# Tuning an antibody Fv against a PaaI family thioesterase

The starting design is an antibody Fv that sits across several strands and neighbouring loops of a PaaI family thioesterase from Luteococcus. All structures and binding effects here are computed and would need confirming by experiment.

The target: MGFREHTGVIAEANAPVARVSTDDTAENASGGVHGGLIATLVDAAMGKAARLTTDDDAKVVTVQLSITYLNGAKPGDELVARAEVLKSSKNLALVTCEVHREGDDEHIAQAQATFAISHKD

The starting design: VH: QVELVQSGAEVKKPGESLKISCKGSGYTFTNYGVGWVRQAPGKGLEWMGIISPENSVTRYSPSFQGQVTISADKSISTAYLQWSSLKASDTAMYYCATFSATSRSLQYWGQGTLVTVSS VL: DIALTQPASVSGSPGQSITISCTGTSSDGGRLVGVSWYQQHPGKAPKLMIYDVSKRPSGVSNRFSGSKSGNTASLTISGLQAEDEADYYCSSSGNRVNTLVFGGGTKLTVL

Here is the predicted structure of the unmutated complex.
């Protein structure tokens, strides 16, 4: 079982979207959802967005990730991250992402990232 | 109870300006985008664009970029669609609707504002 | 950018099932994602019937179902009733945030 599977983060197969259903295991010391879980969520969505810009055999790796946490989430919340490529080239993808809570659409976090794309041939 | 109430019908001449409104109630206004949709008489739905009232960020459909201005005043839970110079081809029904980022859908719709532009 | 193509019209008899297709094409590699379906009766605002391909909002009959295969989404209406006669639009955001496009619409006639 990989790291993302341990967190419960699920990326959609054909969309730059990732989801997580949170419970008490996601709780931080203050009773909210751990920022590291939200970071895993946005990295999954944004990595998928970068992946969708290139061939299946290209290697896509995170180079830089920045997150602004806007509103707290609580254990029990279902969170949705939706990403968009702002700009891409053969070797790079610049990506943004929004995290919203299912039910009331509260804006939980905003992120941006840079991905490197490496091609075999 | 979520509700979007749009301003009343308008009859205008080419070259005139117009600003129509969409007031939201029964929900946290800043949590949802406000999208605008055009429907010309007898035609289908056309996406015009969206504003995120939280930060006033707009995104326009390419067909409408530079043709209209979308704005919002979150202190009164109201979004606006605005033309500086109307054309006869702007004759249409205009809907506002709440855009949910989590579902990528237009959940609640206003009743529509009919805009008629004729000489 | 993704463009959505729907048949101009479909028809069926009361009690039957019908399917309306929505096919996405893209010049930039965008895929058909986040598909929603809207019903519009004459003179009325559209109503959301299906979102996220197959999910029904509260209050929408389970006679309405959605699915997707490849770049074609489908709205299926089972147990067709006279009040189902309306225009139906699909929408998709493709790989974009805070935006969408509509299909051209399909007129459903109940015979």
């Amino acid at each position: 079982m990989g790291f993302r599977e341990h967190t419960g983060v699920i990326a959609e197969a054909n969309a730059p979207v990732a989801r997580v259903s949170t419970d008490d295991t996601a709780e931080n010391a203050s009773g909210g959802v751990h920022g590291g879980l939200i970071a895993t969520l946005v990295d999954a969505a944004m990595g998928k967005a970068a992946r969708l810009t290139t061939d299946d055999d290209a290697k896509v790796v995170t180079v830089q990730l920045s997150i602004t946490y806007l509103n707290g989430a609580k254990p029990g919340d279902e969170l949705v991250a939706r990403a968009e490529v702002l700009k891409s080239s053969k070797n790079l993808a610049l990506v943004t992402c929004e995290v919203h809570r299912e039910g009331d659409d509260e804006h939980i976090a905003q992120a941006q990232a840079t991905f490197a794309i490496s091609h075999k041939d | 109870q979520v509700e979007l109430v749009q301003s009343g019908a308008e009859v205008k001449k080419p070259g005139e300006s117009l600003k129509i409104s969409c007031k939201g109630s029964g929900y946290t206004f800043t949590n949802y985008g406000v999208g605008w949709v055009r429907q010309a008489p007898g035609k289908g739905l056309e996406w015009m664009g969206i504003i995120s009232p939280e930060n006033s960020v707009t995104r326009y459909s390419p067909s409408f970029q530079g043709q209209v201005t979308i704005s919002a005043d979150k202190s009164i839970s109201t979004a606006y669609l605005q033309w500086s110079s109307l054309k006869a081809s702007d004759t249409a029904m205009y809907y506002c609707a709440t855009f949910s980022a989590t579902s990528r859908s237009l959940q609640y719709w206003g009743q529509g504002t009919l805009v008629t532009v004729s000489s | 950018d993704i463009a959505l193509t729907q048949p101009a019209s479909v028809s069926g008899s009361p009690g039957q099932s019908i399917t309306i297709s929505c096919t996405g094409t893209s010049s930039d590699g965008g895929r058909l994602v986040g598909v929603s379906w809207y019903q519009q009766h004459p003179g009325k605002a559209p109503k959301l019937m299906i979102y996220d391909v197959s999910k029904r909002p509260s209050g929408v009959s389970n006679r309405f179902s959605g699915s997707k295969s490849g770049n074609t989404a489908s709205l299926t209406i089972s147990g067709l009733q006279a009040e189902d006669e309306a225009d139906y639009y699909c929408s998709s955001s493709g790989n974009r945030v805070n935006t969408l496009v509509f299909g051209g619409g399909t007129k459903l006639t109940v015979l």

Numbering is sequential along each chain, and binder residues are marked VH or VL. CDR-H1 and CDR-H3 gather around an acidic target loop containing D104 and D105. VL V97, in CDR-L3, rests on target strand residues R82 and E84, while VH R59 and VL D52 form salt bridges with target E84 and R19, respectively.

## VH Y32K and VL V97L

VH Y32, in CDR-H1, lies against target D104 and D105, and VL V97 hydrogen-bonds through its backbone to target E84. Do VH Y32K and VL V97L together strengthen, weaken or preserve binding?

They strengthen it greatly, by this estimate, and the pair becomes the working design. The lysine forms a salt bridge with target D105, while the leucine keeps valine's contacts and also reaches target E98. Charge pairing and extra reach could both help, but this trial cannot separate them.

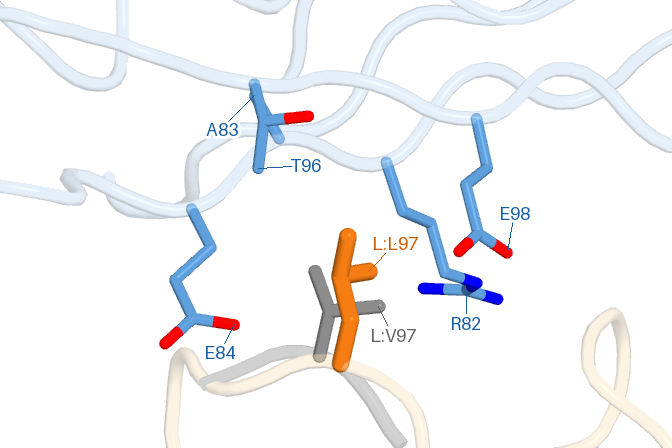
VL V97L beside target R82, E84 and E98, with the old side chain in gray, the new in orange and target residues in blue. Throughout, dashed lines are the polar contacts of just the one model drawn; a bond that most other predictions lack is treated as absent in the text.

## VH S100K

VH S100, in CDR-H3, hydrogen-bonds to target D105. Does a lysine here strengthen binding?

No, predicted binding gets much weaker, so serine stays. The variant cannot be placed reliably on the target. Although lysine complements aspartate's charge, it may be too long for this space.

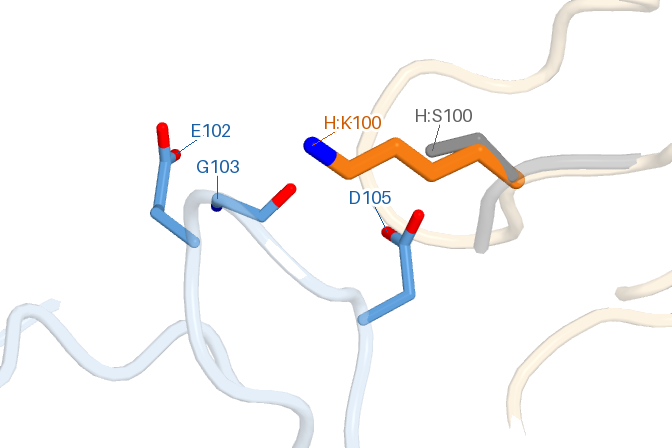
VH S100K laid onto the working design's pose, near target E102, G103 and D105.

## VL L97V

VL L97 covers target R82, E84 and E98. Does returning to valine favour binding or disfavour it?

It strongly disfavours it in the prediction, and leucine is kept. Valine now touches only target E84 and lacks the backbone hydrogen bond. Since VH K32 is still present, leucine probably supplies much of the first trial's gain.

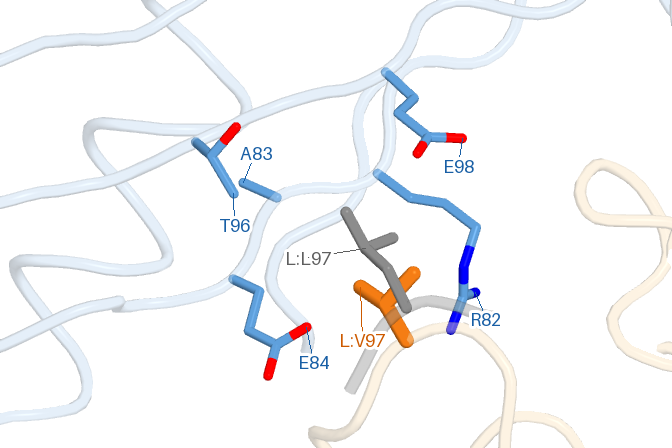
VL L97V against target R82, E84 and E98.

## VH A101N and VL L97R

VH A101, in CDR-H3, touches target H100 and bonds through its backbone to target R82, which VL L97 also contacts. Is binding stronger, weaker or preserved with VH A101N and VL L97R?

Far weaker, by this estimate, so neither is kept. The arginine gains a salt bridge to target E98 and hydrogen bonds to target R82 and T96, but VH residues 101 and 102 lose their backbone bonds to target R82. The new polar contacts may not repay that disruption.

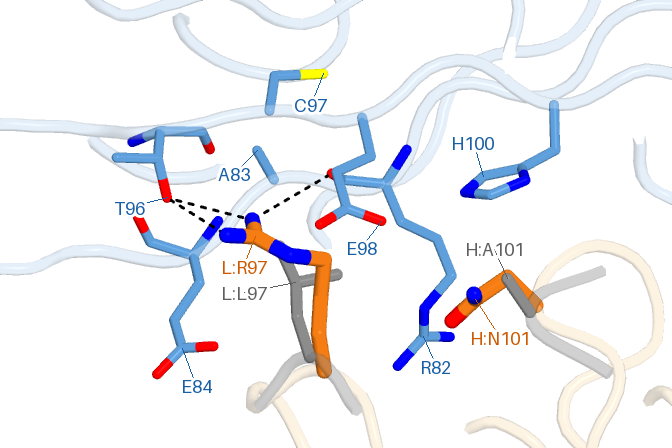
VL L97R and VH A101N among target R82, E84, T96, E98 and H100.

## VH N31P and VL R31I

In CDR-H1, VH N31 hydrogen-bonds to the backbone of target D104. In CDR-L1, VL R31 only grazes target N14 and L52. Do VH N31P and VL R31I strengthen binding?

No, modelled binding weakens, and the working design stands. The isoleucine meets target A15, but proline hardly reaches the acidic loop, and VH E54 loses its hydrogen bond to target H107. Proline's inability to donate a hydrogen bond is a plausible cause, though either mutation could contribute.

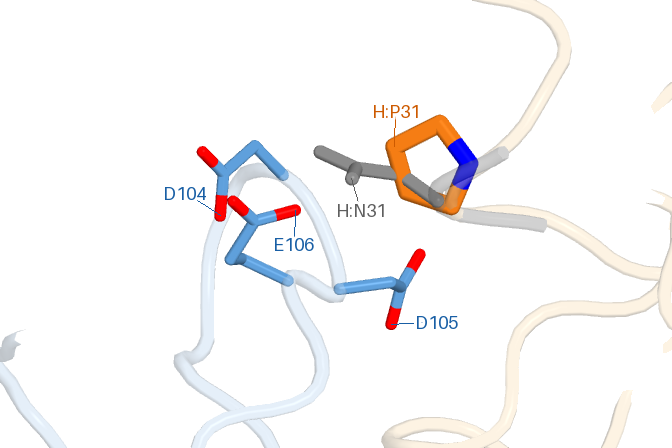
VH N31P next to target D104, D105 and E106.

## VL N95S and VL L97P

In CDR-L3, VL N95 touches target P16, and VL L97 spans target R82, E84 and E98. Does combining VL N95S with VL L97P favour binding or disfavour it?

Neither, the prediction suggests, and the pair is set aside. Serine finds no steady contact, while proline stays against target R82 and E84. Elsewhere, VH R104 gains a salt bridge with target E12. The contacts do not clearly explain why the losses cost so little.

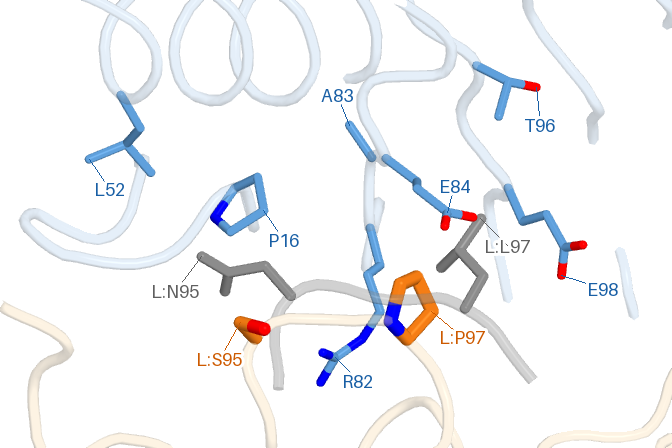
VL L97P and VL N95S with target P16, R82, E84 and E98.

## VH A101Y

VH A101 offers target H100 just a methyl group, while its backbone bonds to target R82. Would tyrosine strengthen, weaken or preserve binding?

It strengthens it, by this estimate, and VH A101Y joins the working design. Tyrosine lies against both target H100 and R82 and adds a backbone hydrogen bond to target D105. Its ring probably suits the flat faces of histidine and arginine.

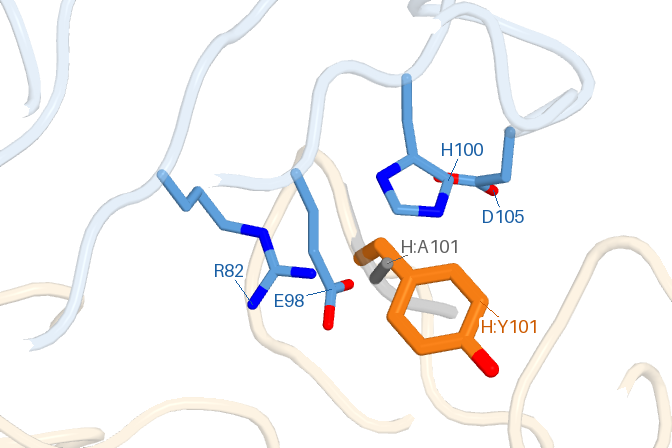
VH A101Y among target R82, E98, H100 and D105.

## VH Y101A and VL N95S

VH Y101 now rests on target R82 and H100, while VL N95 only brushes target A83 and E84. Do VH Y101A and VL N95S improve binding?

No, computed binding is weaker, and neither is adopted. Alanine gives up the packing against target R82 and the bond to target D105, and serine has no lasting contact. Given the previous trial, losing the ring is the likelier cause.

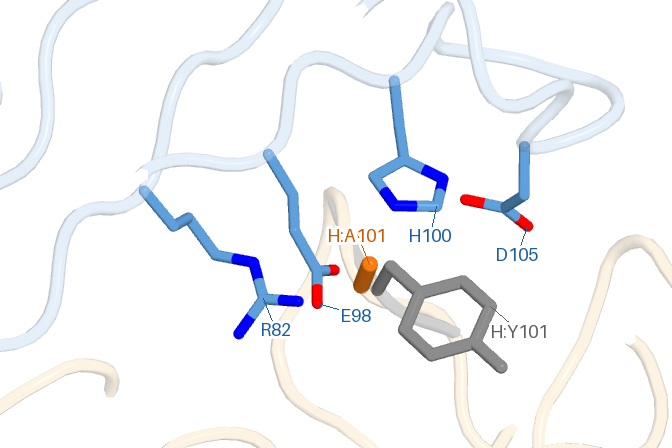
VH Y101A beside target R82, E98, H100 and D105.

## VH Y101L

Besides its ring contacts, VH Y101 bonds through its backbone to target R82 and D105. Does leucine here favour binding or disfavour it?

It disfavours it, as modelled, so tyrosine remains. Leucine still touches target R82 and H100, but both backbone bonds disappear, as does the one from VH T102 to target D105. Hydrophobic bulk alone seems insufficient to seat this loop.

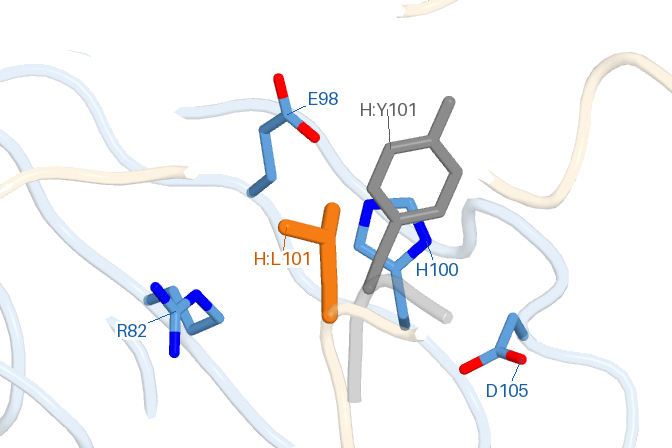
VH Y101L near target R82, E98, H100 and D105.

## VH N31R and VH Y101W

VH N31 lies along target D104 to E106, and VH Y101 covers target R82 and H100. What is the best estimate for VH N31R with VH Y101W: stronger, weaker or unchanged binding?

Weaker is the prediction, and both are dropped. Arginine forms salt bridges with target D104 and E106 but approaches the positive target R101. Tryptophan keeps tyrosine's contacts and also presses on target D105, where VH K32 loses its packing. Crowding or charge repulsion could be responsible.

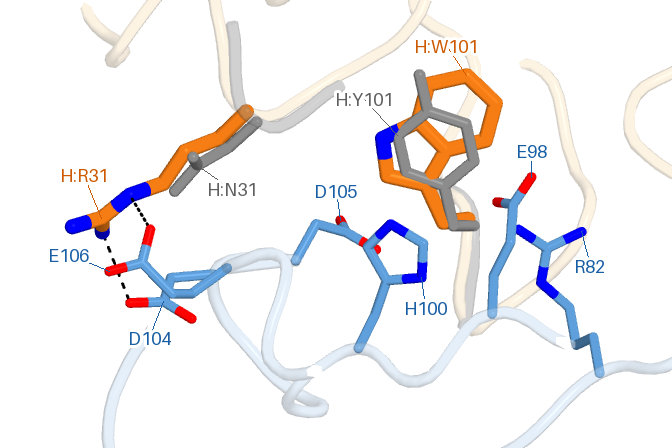
VH Y101W and VH N31R with target R82, H100, D104, D105 and E106.

## VH N31R and VH T102A

VH N31 bonds to target D104, while VH T102, in CDR-H3, touches target V80, H100 and E102 and hydrogen-bonds to target D105. Does VH N31R with VH T102A strengthen binding?

No, predicted binding stays about the same, and the working design is unchanged. Arginine repeats its salt bridges, while alanine loses target H100 and the side-chain bond to target D105. The effects may cancel, or both may be small. Either way, tryptophan looks the likelier problem in the previous trial.

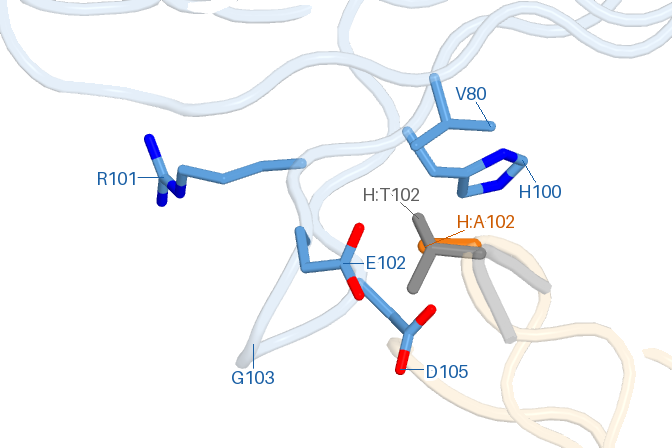
VH T102A among target V80, H100, E102 and D105.

## VH K32R

VH K32 pairs with target D105. Does arginine favour binding or disfavour it?

Neither, by this computation, so lysine stays. Arginine preserves the salt bridge and adds a hydrogen bond to the backbone of target G103. Either positive side chain appears to serve.

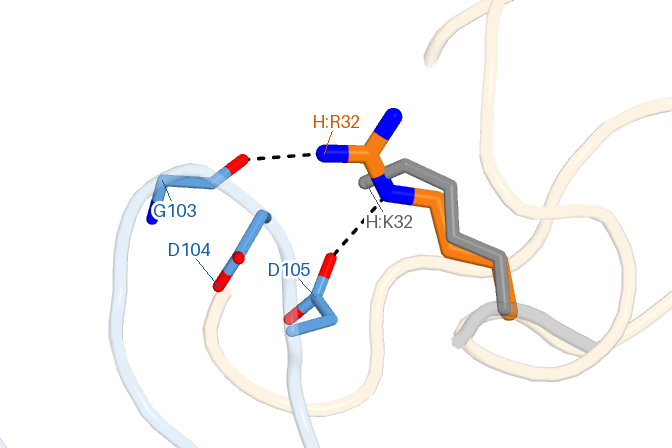
VH K32R beside target G103, D104 and D105.

## VH R104F and VL L97P

VH R104, in CDR-H3, pairs with target E12 but sits by the positive target R19 and R82. VL L97 touches target R82, A83, E84 and E98. Do VH R104F and VL L97P strengthen, weaken or preserve binding?

They strengthen it, by this estimate, and both enter the working design. Phenylalanine settles on target V17 and R82, and proline on target R82 and E84. Target R82 lets go of VH Y101 and VL N98 and hydrogen-bonds to VL S93 and G94. Because proline was part of a neutral pair earlier, replacing a charge with a ring may be the main benefit, though this trial does not isolate it.

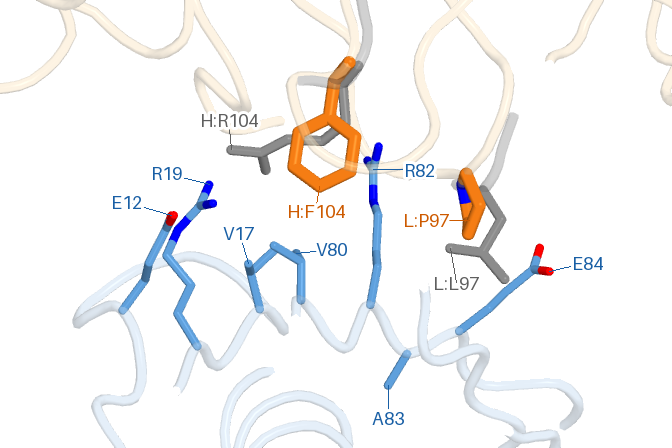
VL L97P and VH R104F with target E12, V17, R19, R82 and E84.

## VH F104L

VH F104 spans target V17 and R82. Does leucine make binding stronger?

No, it is predicted to weaken, and phenylalanine is retained. Leucine touches target R82 but misses target V17. Although target R82 gains other partners, it loses its bond to VL S93. The ring's reach and shape probably matter beyond simply being uncharged.

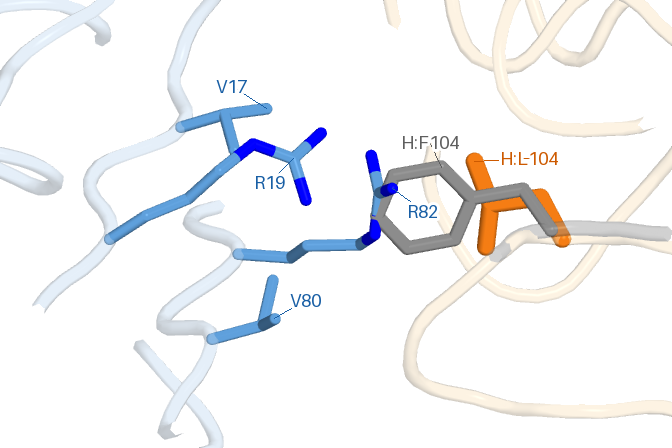
VH F104L near target V17, R19, V80 and R82.

## VH S100N and VL N95V

VH S100 hydrogen-bonds to target D105, while VL N95 only skims target R82. Do VH S100N and VL N95V favour binding or disfavour it?

They disfavour it in the prediction, and neither is kept. The new asparagine touches target D105 without the hydrogen bond, and valine remains peripheral. The lost bond is the likelier explanation, though the mutations are not tested separately.

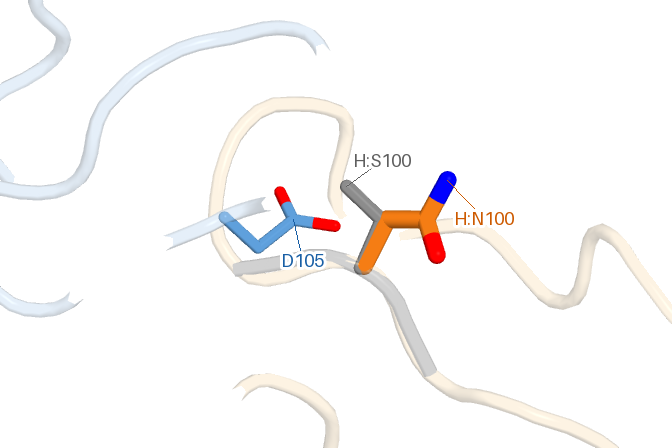
VH S100N next to target D105.

## What this target wants from a binder

The best design of the series carries VH Y32K, A101Y and R104F with VL V97P, and is predicted to bind far better than the start, in a confidently modelled pose.

Its sequence: VH: QVELVQSGAEVKKPGESLKISCKGSGYTFTNKGVGWVRQAPGKGLEWMGIISPENSVTRYSPSFQGQVTISADKSISTAYLQWSSLKASDTAMYYCATFSYTSFSLQYWGQGTLVTVSS VL: DIALTQPASVSGSPGQSITISCTGTSSDGGRLVGVSWYQQHPGKAPKLMIYDVSKRPSGVSNRFSGSKSGNTASLTISGLQAEDEADYYCSSSGNRPNTLVFGGGTKLTVL

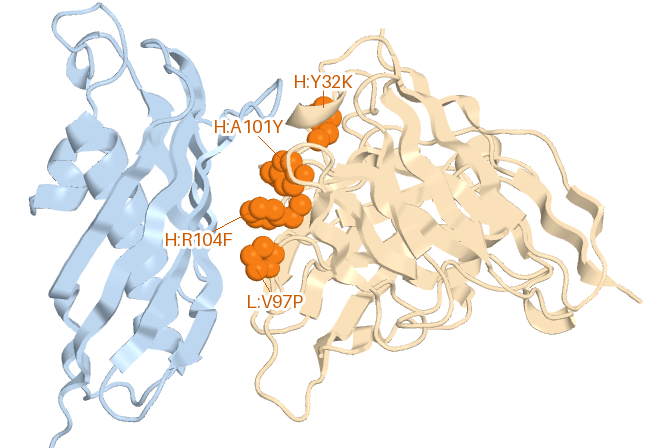
The final complex, with the target in pale blue, the binder in pale orange and side chains that differ from the start as orange spheres.

Around target D105, the predictions favour lysine or arginine at VH 32 and a small hydrogen-bonding serine at VH 100. VH N31 and T102 also hold this acidic loop, although changing them together to arginine and alanine is tolerated.

On the strands, they favour aromatic rings: tyrosine at VH 101 against target H100, and phenylalanine at VH 104 across target V17 and R82. VL 97 does best covering target R82 and E84 with leucine or, in the combinations tried, proline.

The predictions argue against lysine at VH 100, valine at VL 97 and leucine in place of either ring. Proline at VH 31, asparagine at VH 100 or 101, tryptophan at VH 101 and arginine at VL 97 are also suspect, though each appears only in a pair. Extra salt bridges alone are a poor guide to predicted binding here, where side-chain fit seems to matter at least as much.